# Nanobody substitutions against a DUF192 domain-containing protein

The target was a DUF192 domain-containing protein from Bacteria candidate phyla.

Target sequence: MATALAFWGHTFIPATPAVDIGRVHIPVEIARDDASLQKGLSGRVSLDPEKGMLFVFPKPDIYPFWMPDMYFPIDIIWINSGYVVDITADVPNDFDPHNPKFYAPKTPVQYVLEVNAGFARTQNINIGDKAVLRI

Starting nanobody, numbered sequentially like the target: EVQLVESGGGLVQPGGSLRLSCTASGMIFDINAMGWYRQAPGNQRELAATIQSNGDTEYADSVKGRFTISRDKNTVYLQMNSLKPEDTAVYYCHLAIGLPPNLGELYWGQGTQVTVSS

Co-folded model of the target and the binder:
Amino acid sequence: MATALAFWGHTFIPATPAVDIGRVHIPVEIARDDASLQKGLSGRVSLDPEKGMLFVFPKPDIYPFWMPDMYFPIDIIWINSGYVVDITADVPNDFDPHNPKFYAPKTPVQYVLEVNAGFARTQNINIGDKAVLRI
Amino acid sequence: EVQLVESGGGLVQPGGSLRLSCTASGMIFDINAMGWYRQAPGNQRELAATIQSNGDTEYADSVKGRFTISRDKNTVYLQMNSLKPEDTAVYYCHLAIGLPPNLGELYWGQGTQVTVSS
């Protein structure tokens, strides 16, 4: 038996989380708790070409990312104070434990958007673009 | 507990040189990145130079050709030549340590003041 509350939820259609960068609308999964922030996209076979993962940190900082167990290349779009402040494009998924690499922004960020490699170039996303978080 | 000990800052005239060092101690894994970010008054902290455990380096455009980062295991050095007033800032040692999965742990030193003025 569905409770009467199930029918009362018709007005609660939450918007799908997204990041708007200029005119580009990017549906996202949110990584906000410690486990999801550490996990990120690692272990995933693929990411939908039009979607991303948005990391939401409690404060701006120089968060270091690295790529063990990544199966596809990504672009990292670093966001702070409503703007794209840095982009690390074409991060390969060829992790080598004898030659590991960290990726970090040049200035502090509170939000990090990971998308498939080439997305920023194809969508003409650039440093300085306005980024609106629909989260 | 991880600790970062910085040294080498100070006051220097334009065109002068300084050498910063930073030693990481405590439980340090072989997979790491070290370097410096700097913060001038009224500005946000920004990249100066980093070096990965694999030897790869990255420099801010504003310091390329003037700053050289190098490392000896858990000690990182920043040779700063041809210093300009624009280089005046607090320089913070940064350490990133790789732990699975995707996000590394980050650590900051206490900062060392570099002042370039006549």

All structures and outcomes described here were computed, and none reflects a measured affinity.

## 1. N102->A and L106->Q

In the binder's CDR3, N102 made backbone hydrogen bonds with target Q38 and W66, while L106 packed against target D61, Y63 and P64. Binding-wise, the variant was predicted to be impaired. Alanine preserved the backbone bonds, and glutamine hydrogen-bonded to target D61 and I62 but left Y63. The polar gains may not have repaid the lost packing.

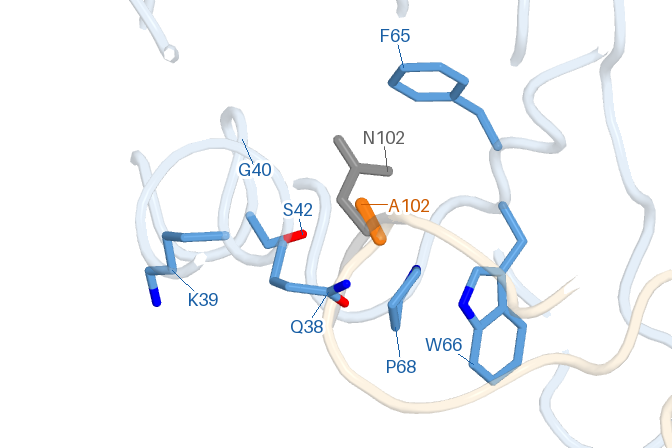
N102->A near target Q38, S42 and W66, with the old side chain gray, the new one orange and target residues blue. Here and below, any dashes link polar atoms that lie close in one sampled model; the text goes by what most predictions agree on, which may be fewer bonds.

## 2. D56->G and L106->E

Binder D56, in CDR2, grazed target K101, and L106 lay against target D61, Y63 and P64. The takeaway was that predicted binding deteriorated sharply. Glycine made no steady contact, and glutamate sat close to target D61. Repulsion between these acids was a likely cause, perhaps compounded by removing an acid near the lysine.

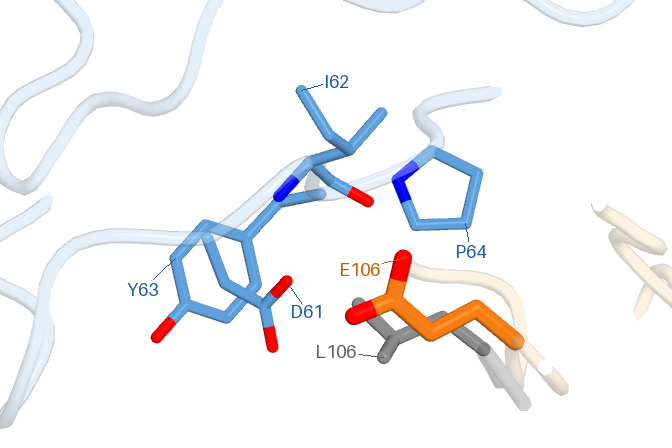
L106->E beside target D61, Y63 and P64.

## 3. G104->E and L106->M

Binder G104 shared a backbone hydrogen bond with target P64, which L106 also touched. On the target, the pair was a probable wash. Glutamate exchanged that bond for one to the target W66 backbone and packed on P64 and W66, while methionine retained only P64. Gains and losses apparently balanced.

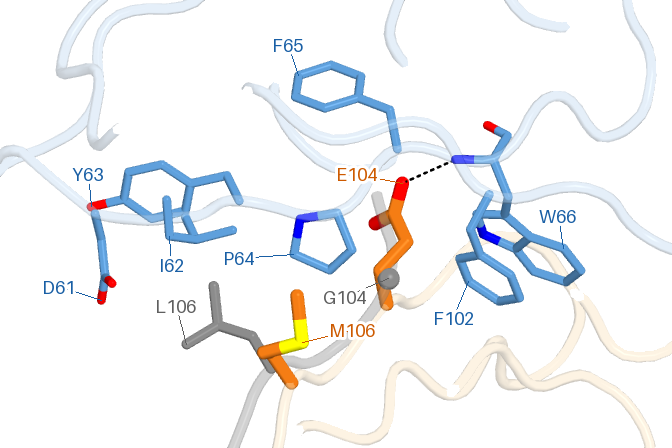
L106->M and G104->E around target P64 and W66.

## 4. N32->I, G98->M and G104->D

Binder N32, in CDR1, brushed target F102; G98 brushed target W66 and F102; and G104 bonded to the target P64 backbone. This variant was predicted to bind less well. Isoleucine and methionine added packing around target P100, but aspartate lost the P64 bond and the pose shifted. The added bulk may have been accommodated only by reseating the nanobody.

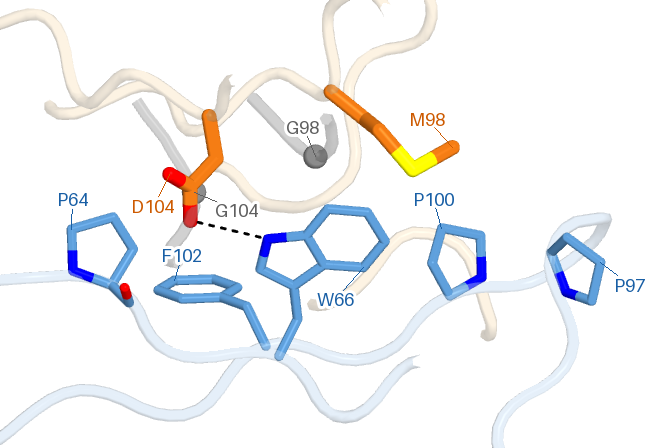
G104->D and G98->M near target P64, W66 and P100.

## 5. Q52->E and A96->V

Binder Q52, in CDR2, packed on target K101 and F102 and hydrogen-bonded to the latter's backbone. Binder A96 rested against target P64 and F102. Here, modelled binding deteriorated severely. Glutamate formed a salt bridge with target K101 but lost the backbone bond, plausibly because a carboxylate cannot donate hydrogen bonds as an amide does. Valine kept alanine's partners, though its bulk could also have contributed.

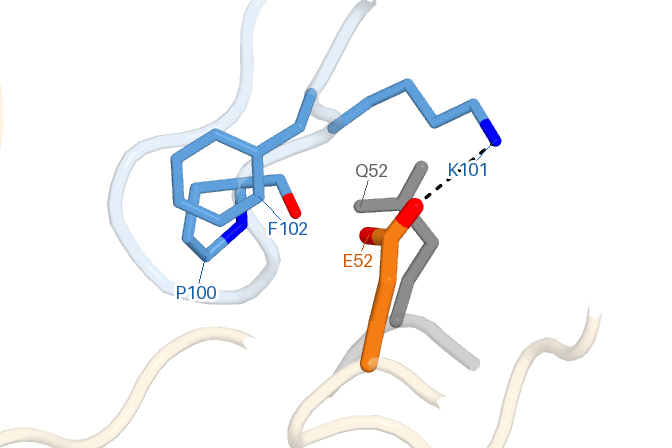
Q52->E beside target K101 and F102.

## 6. L103->W and L106->V

Binder L103 occupied a hydrophobic patch formed by target L37, F57 and F65, and L106 covered target D61, Y63 and P64. The result was a probable impairment. Tryptophan reached target Q38 and Y63 but lost F65, while valine retained only P64. The indole may have fitted the patch less well than leucine.

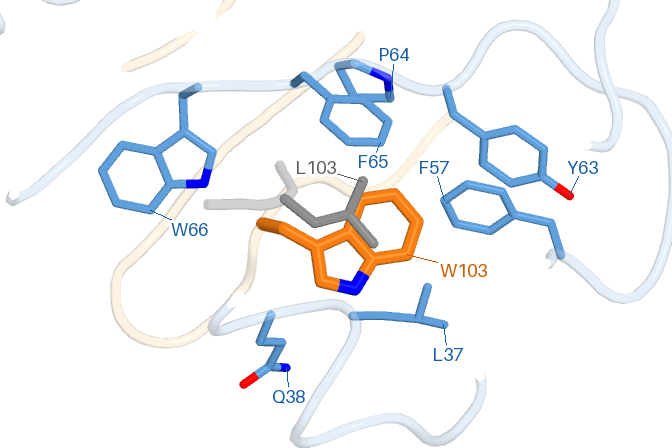
L103->W among target L37, F57, Y63 and F65.

## 7. N54->D, G98->E and P101->G

Binder N54 hydrogen-bonded to target N99, and G98 lightly touched target W66 and F102. Binder P101 packed on target Q38 and K39, its backbone bonding to W66. In predicted binding, the variant was improved, and it became the parent. Aspartate formed a salt bridge with target K101, glutamate packed on W66, and glycine kept the backbone bond without proline's packing. Charge pairing or a more flexible loop could have helped, but neither was isolated.

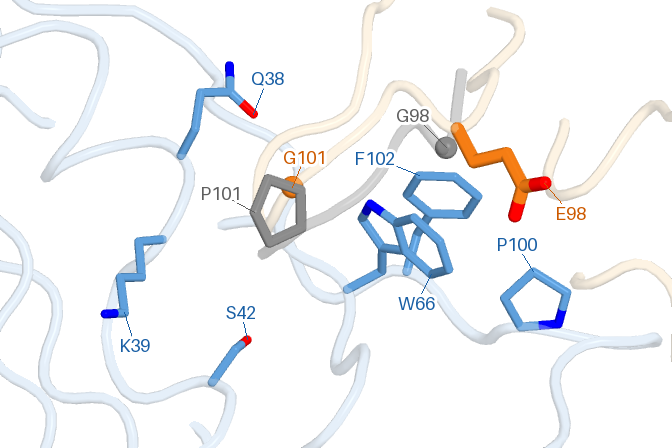
P101->G and G98->E near target Q38, K39 and W66.

## 8. P100->R and L103->E

In the new parent, binder P100 grazed target Q38, while L103 packed on target Q38, F57 and F65. Computed binding deteriorated drastically. Neither new residue held a steady contact, and binder L99 and G101 lost their backbone bonds to target W66. A charge facing the aromatic patch probably dislodged the loop, possibly aided by the loss of proline's rigidity.

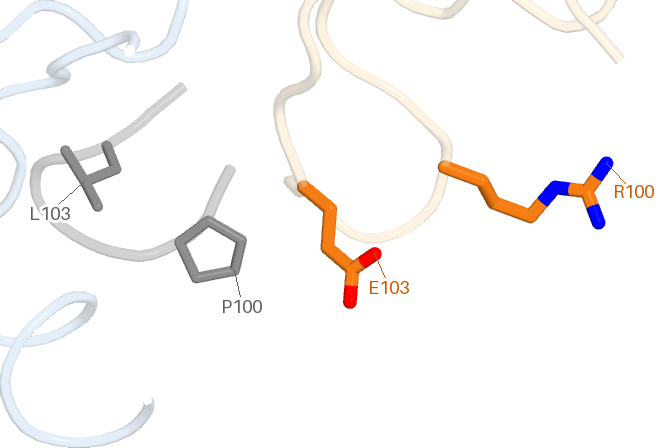
L103->E and P100->R, with the old binder superimposed on the new pose and no target residue close enough to draw.

## 9. L99->S and N102->R

The backbone of binder L99 bonded to target W66, and N102 hydrogen-bonded to target Q38, S42 and W66. This pair was a probable improvement and was carried forward. Arginine kept the backbone bonds, packed along target Q38, F65, P68 and M70, and formed a salt bridge with E114. Serine made only glancing contact, so arginine's long, charge-tipped chain was the likelier source of the gain.

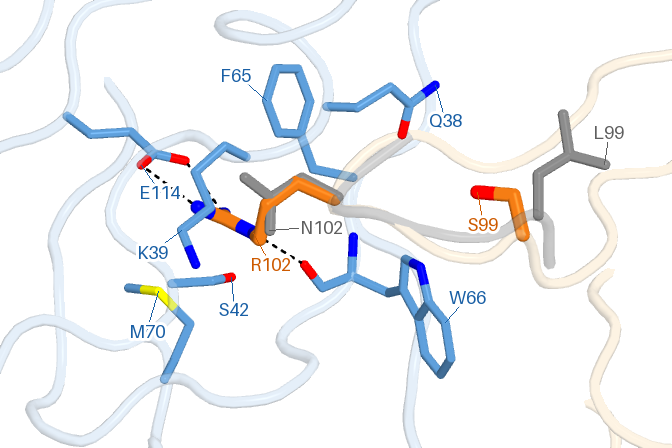
N102->R and L99->S near target Q38, W66, M70 and E114.

## 10. Q52->W and G104->Y

Binder Q52 packed on target K101 and bonded to the F102 backbone, while G104 bonded to target P64. For binding, the variant was predicted to be heavily impaired. Tyrosine kept its backbone bond and added packing on target P64, W66 and F102, but tryptophan lost glutamine's bond and binder I31 lost its packing. Two large rings may have crowded the surface around target F102.

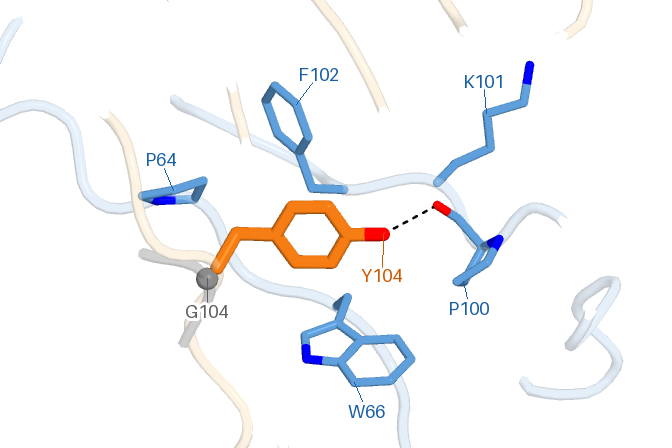
G104->Y among target P64, W66 and F102.

## 11. I97->E and L106->G

Binder I97 only skimmed target F102, whereas L106 now packed on target I62 and P64. Predicted binding held steady, and the parent was retained. Glutamate remained peripheral, and glycine gave up leucine's packing, while binder W108 regained a hydrogen bond to target D61. The leucine therefore seemed dispensable in this setting.

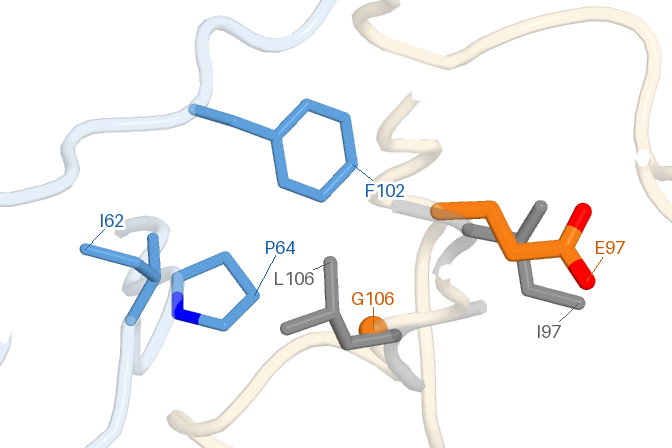
L106->G and I97->E near target I62, P64 and F102.

## 12. I31->G and G104->A

Binder I31, in CDR1, packed on target P100 and F102, and G104 bonded to the target P64 backbone. The predictions indicated a probable improvement, making this variant the parent. Glycine surrendered most of isoleucine's contact, while alanine kept the backbone bond and added packing on target P64 and F102. Its methyl group plausibly filled a small gap, although the substitutions were not tested separately.

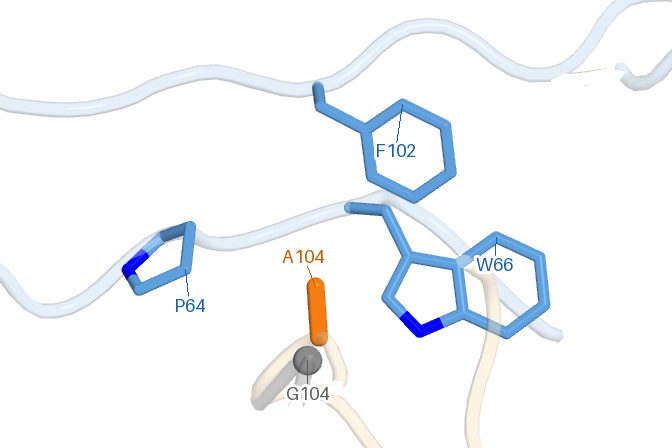
G104->A beside target P64, W66 and F102.

## 13. R102->M and L103->G

Binder R102 ran from target Q38 and W66 to E114, and L103 packed on target L37, Q38, F57 and F65. The variant's modelled binding was impaired. Methionine kept only a backbone bond to target Q38, glycine scarcely made contact, and the flanking binder residues lost their backbone bonds. Removing both anchoring side chains probably loosened the loop.

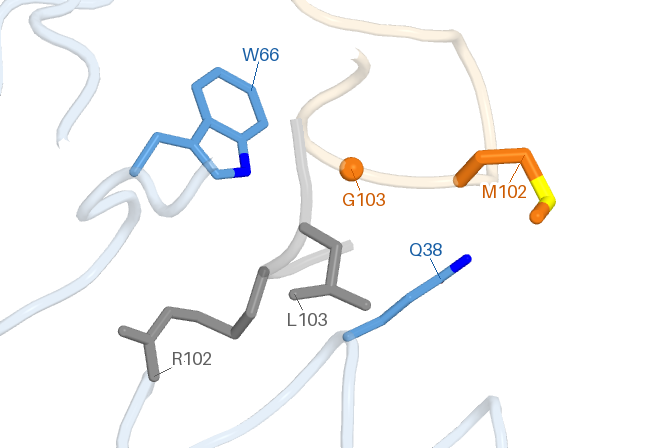
R102->M and L103->G near target Q38 and W66, with the old binder superimposed on the new pose.

## 14. A33->V, D54->N and R102->Q

Binder A33 packed on target F102, while D54 and R102 formed salt bridges with target K101 and E114, respectively. Expected binding stayed about level, and the parent remained. Valine kept the F102 contact, and asparagine packed on target N99. Glutamine hydrogen-bonded to target E114 and the backbones of L41 and W66, suggesting that a neutral donor could stand in for arginine and that neither salt bridge was essential.

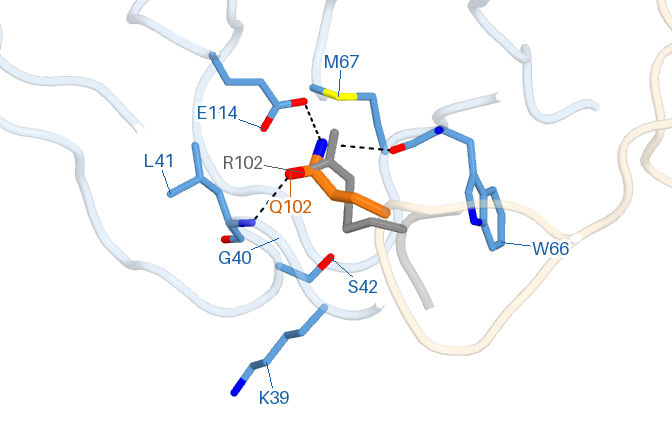
R102->Q among target L41, W66 and E114.

## 15. R102->F and L103->H

Binder R102 bonded to target Q38, W66 and E114, beside L103 on the hydrophobic patch. These substitutions were a probable impairment. Both new residues made only marginal contact, and the backbone bonds at these positions disappeared. Rigid rings were perhaps unable to enter the spaces that flexible side chains had occupied.

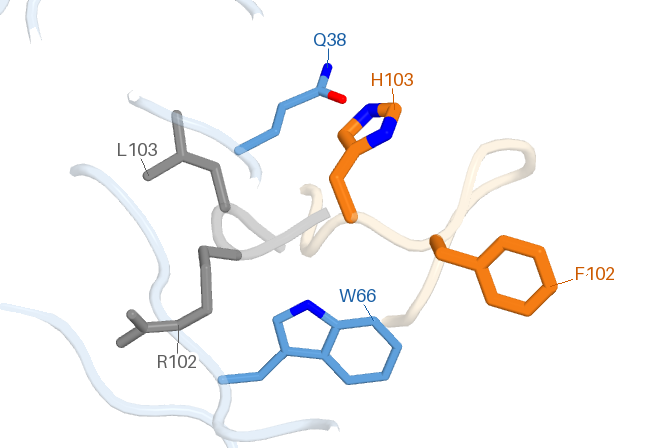
R102->F and L103->H near target Q38 and W66, with the old binder superimposed on the new pose.

## 16. A33->P and G101->I

Binder A33 touched target F102, and the G101 backbone bonded to target W66. Predicted binding was weaker for this variant. Both contacts survived, and isoleucine added packing on target Q38, but binder L103 lost its hold on target L37 and Q38. The branched side chain may have disturbed the seating of that leucine.

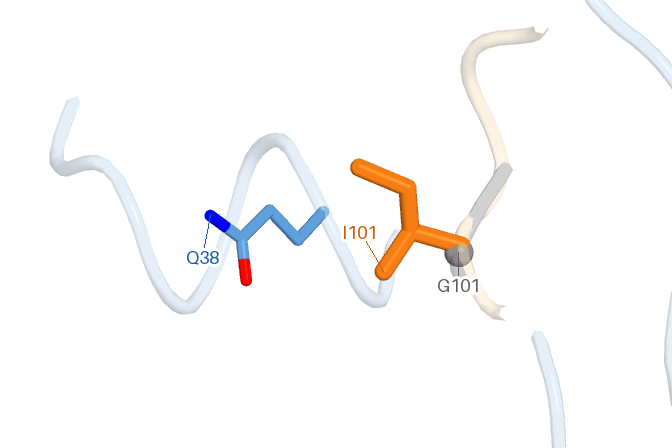
G101->I beside target Q38.

## 17. Y59->R, R102->S and L103->N

Binder Y59 grazed target K106, R102 reached target E114, and L103 covered target L37, F57 and F65. In the model, binding deteriorated greatly. R59 made no steady contact. Serine bonded to the target backbone at L37 and Q38 but no longer reached E114, and asparagine placed a polar amide against F57 and F65. Lost reach and poorer hydrophobic matching probably both mattered.

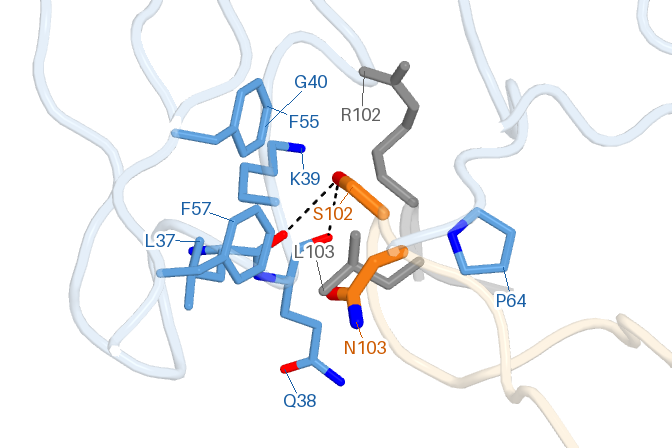
R102->S and L103->N near target L37, Q38 and F57.

## 18. E98->I and R102->I

Binder E98 packed on target W66, while R102 paired with target E114. The outcome was a probable impairment. I98 added packing on target P100, and I102 kept the backbone bonds to target Q38 and W66 but could not bond to E114. Binder L103 also lost target L37. Hydrophobic contact apparently failed to replace arginine's polar interactions.

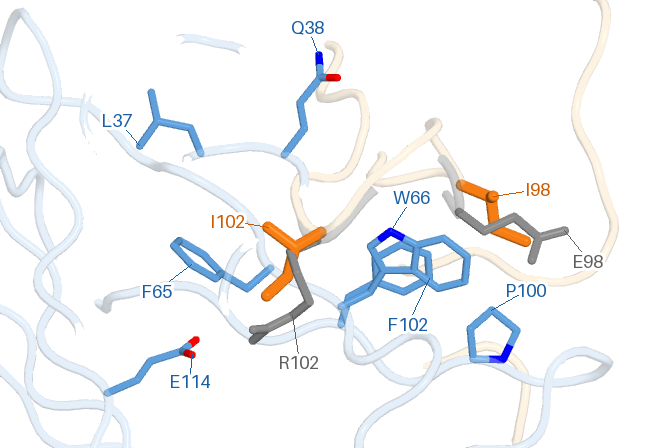
R102->I and E98->I near target Q38, W66, P100 and E114.

## What the predictions favor

The best design was the variant from section 12, carrying I31->G, N54->D, G98->E, L99->S, P101->G, N102->R and G104->A. Its modelled interface was confident, and it was predicted to bind far better than the starting nanobody.

Final sequence: EVQLVESGGGLVQPGGSLRLSCTASGMIFDGNAMGWYRQAPGNQRELAATIQSDGDTEYADSVKGRFTISRDKNTVYLQMNSLKPEDTAVYYCHLAIESPGRLAELYWGQGTQVTVSS

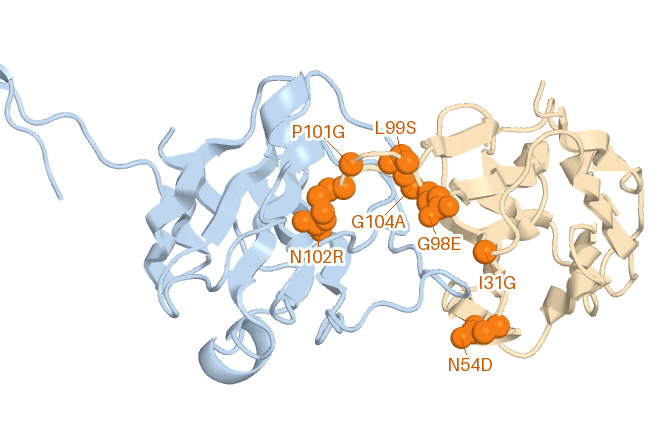
The final complex, with the target pale blue, the binder pale orange and side chains differing from the start as orange spheres.

The predictions favored a CDR3 whose backbone bonded to target Q38, P64 and W66. Binder position 102 suited a long hydrogen-bond donor, arginine or glutamine, reaching target E114. Position 103 suited leucine against target L37, F57 and F65; every variant replacing it fared worse, although each carried other substitutions. The best design had small residues at binder positions 101 and 104, while 106 tolerated methionine or glycine.

Outside CDR3, the models favored binder Q52 bonding to the target F102 backbone, with D54 and D56 near target K101. Binder E58 and the framework residues Y37, Q44 and L47 held target P105 to P108, but were never varied. The predictions argued against an acid at binder 106 beside target D61, polar residues at 103, purely hydrophobic residues at 102, and large rings crowding target F102.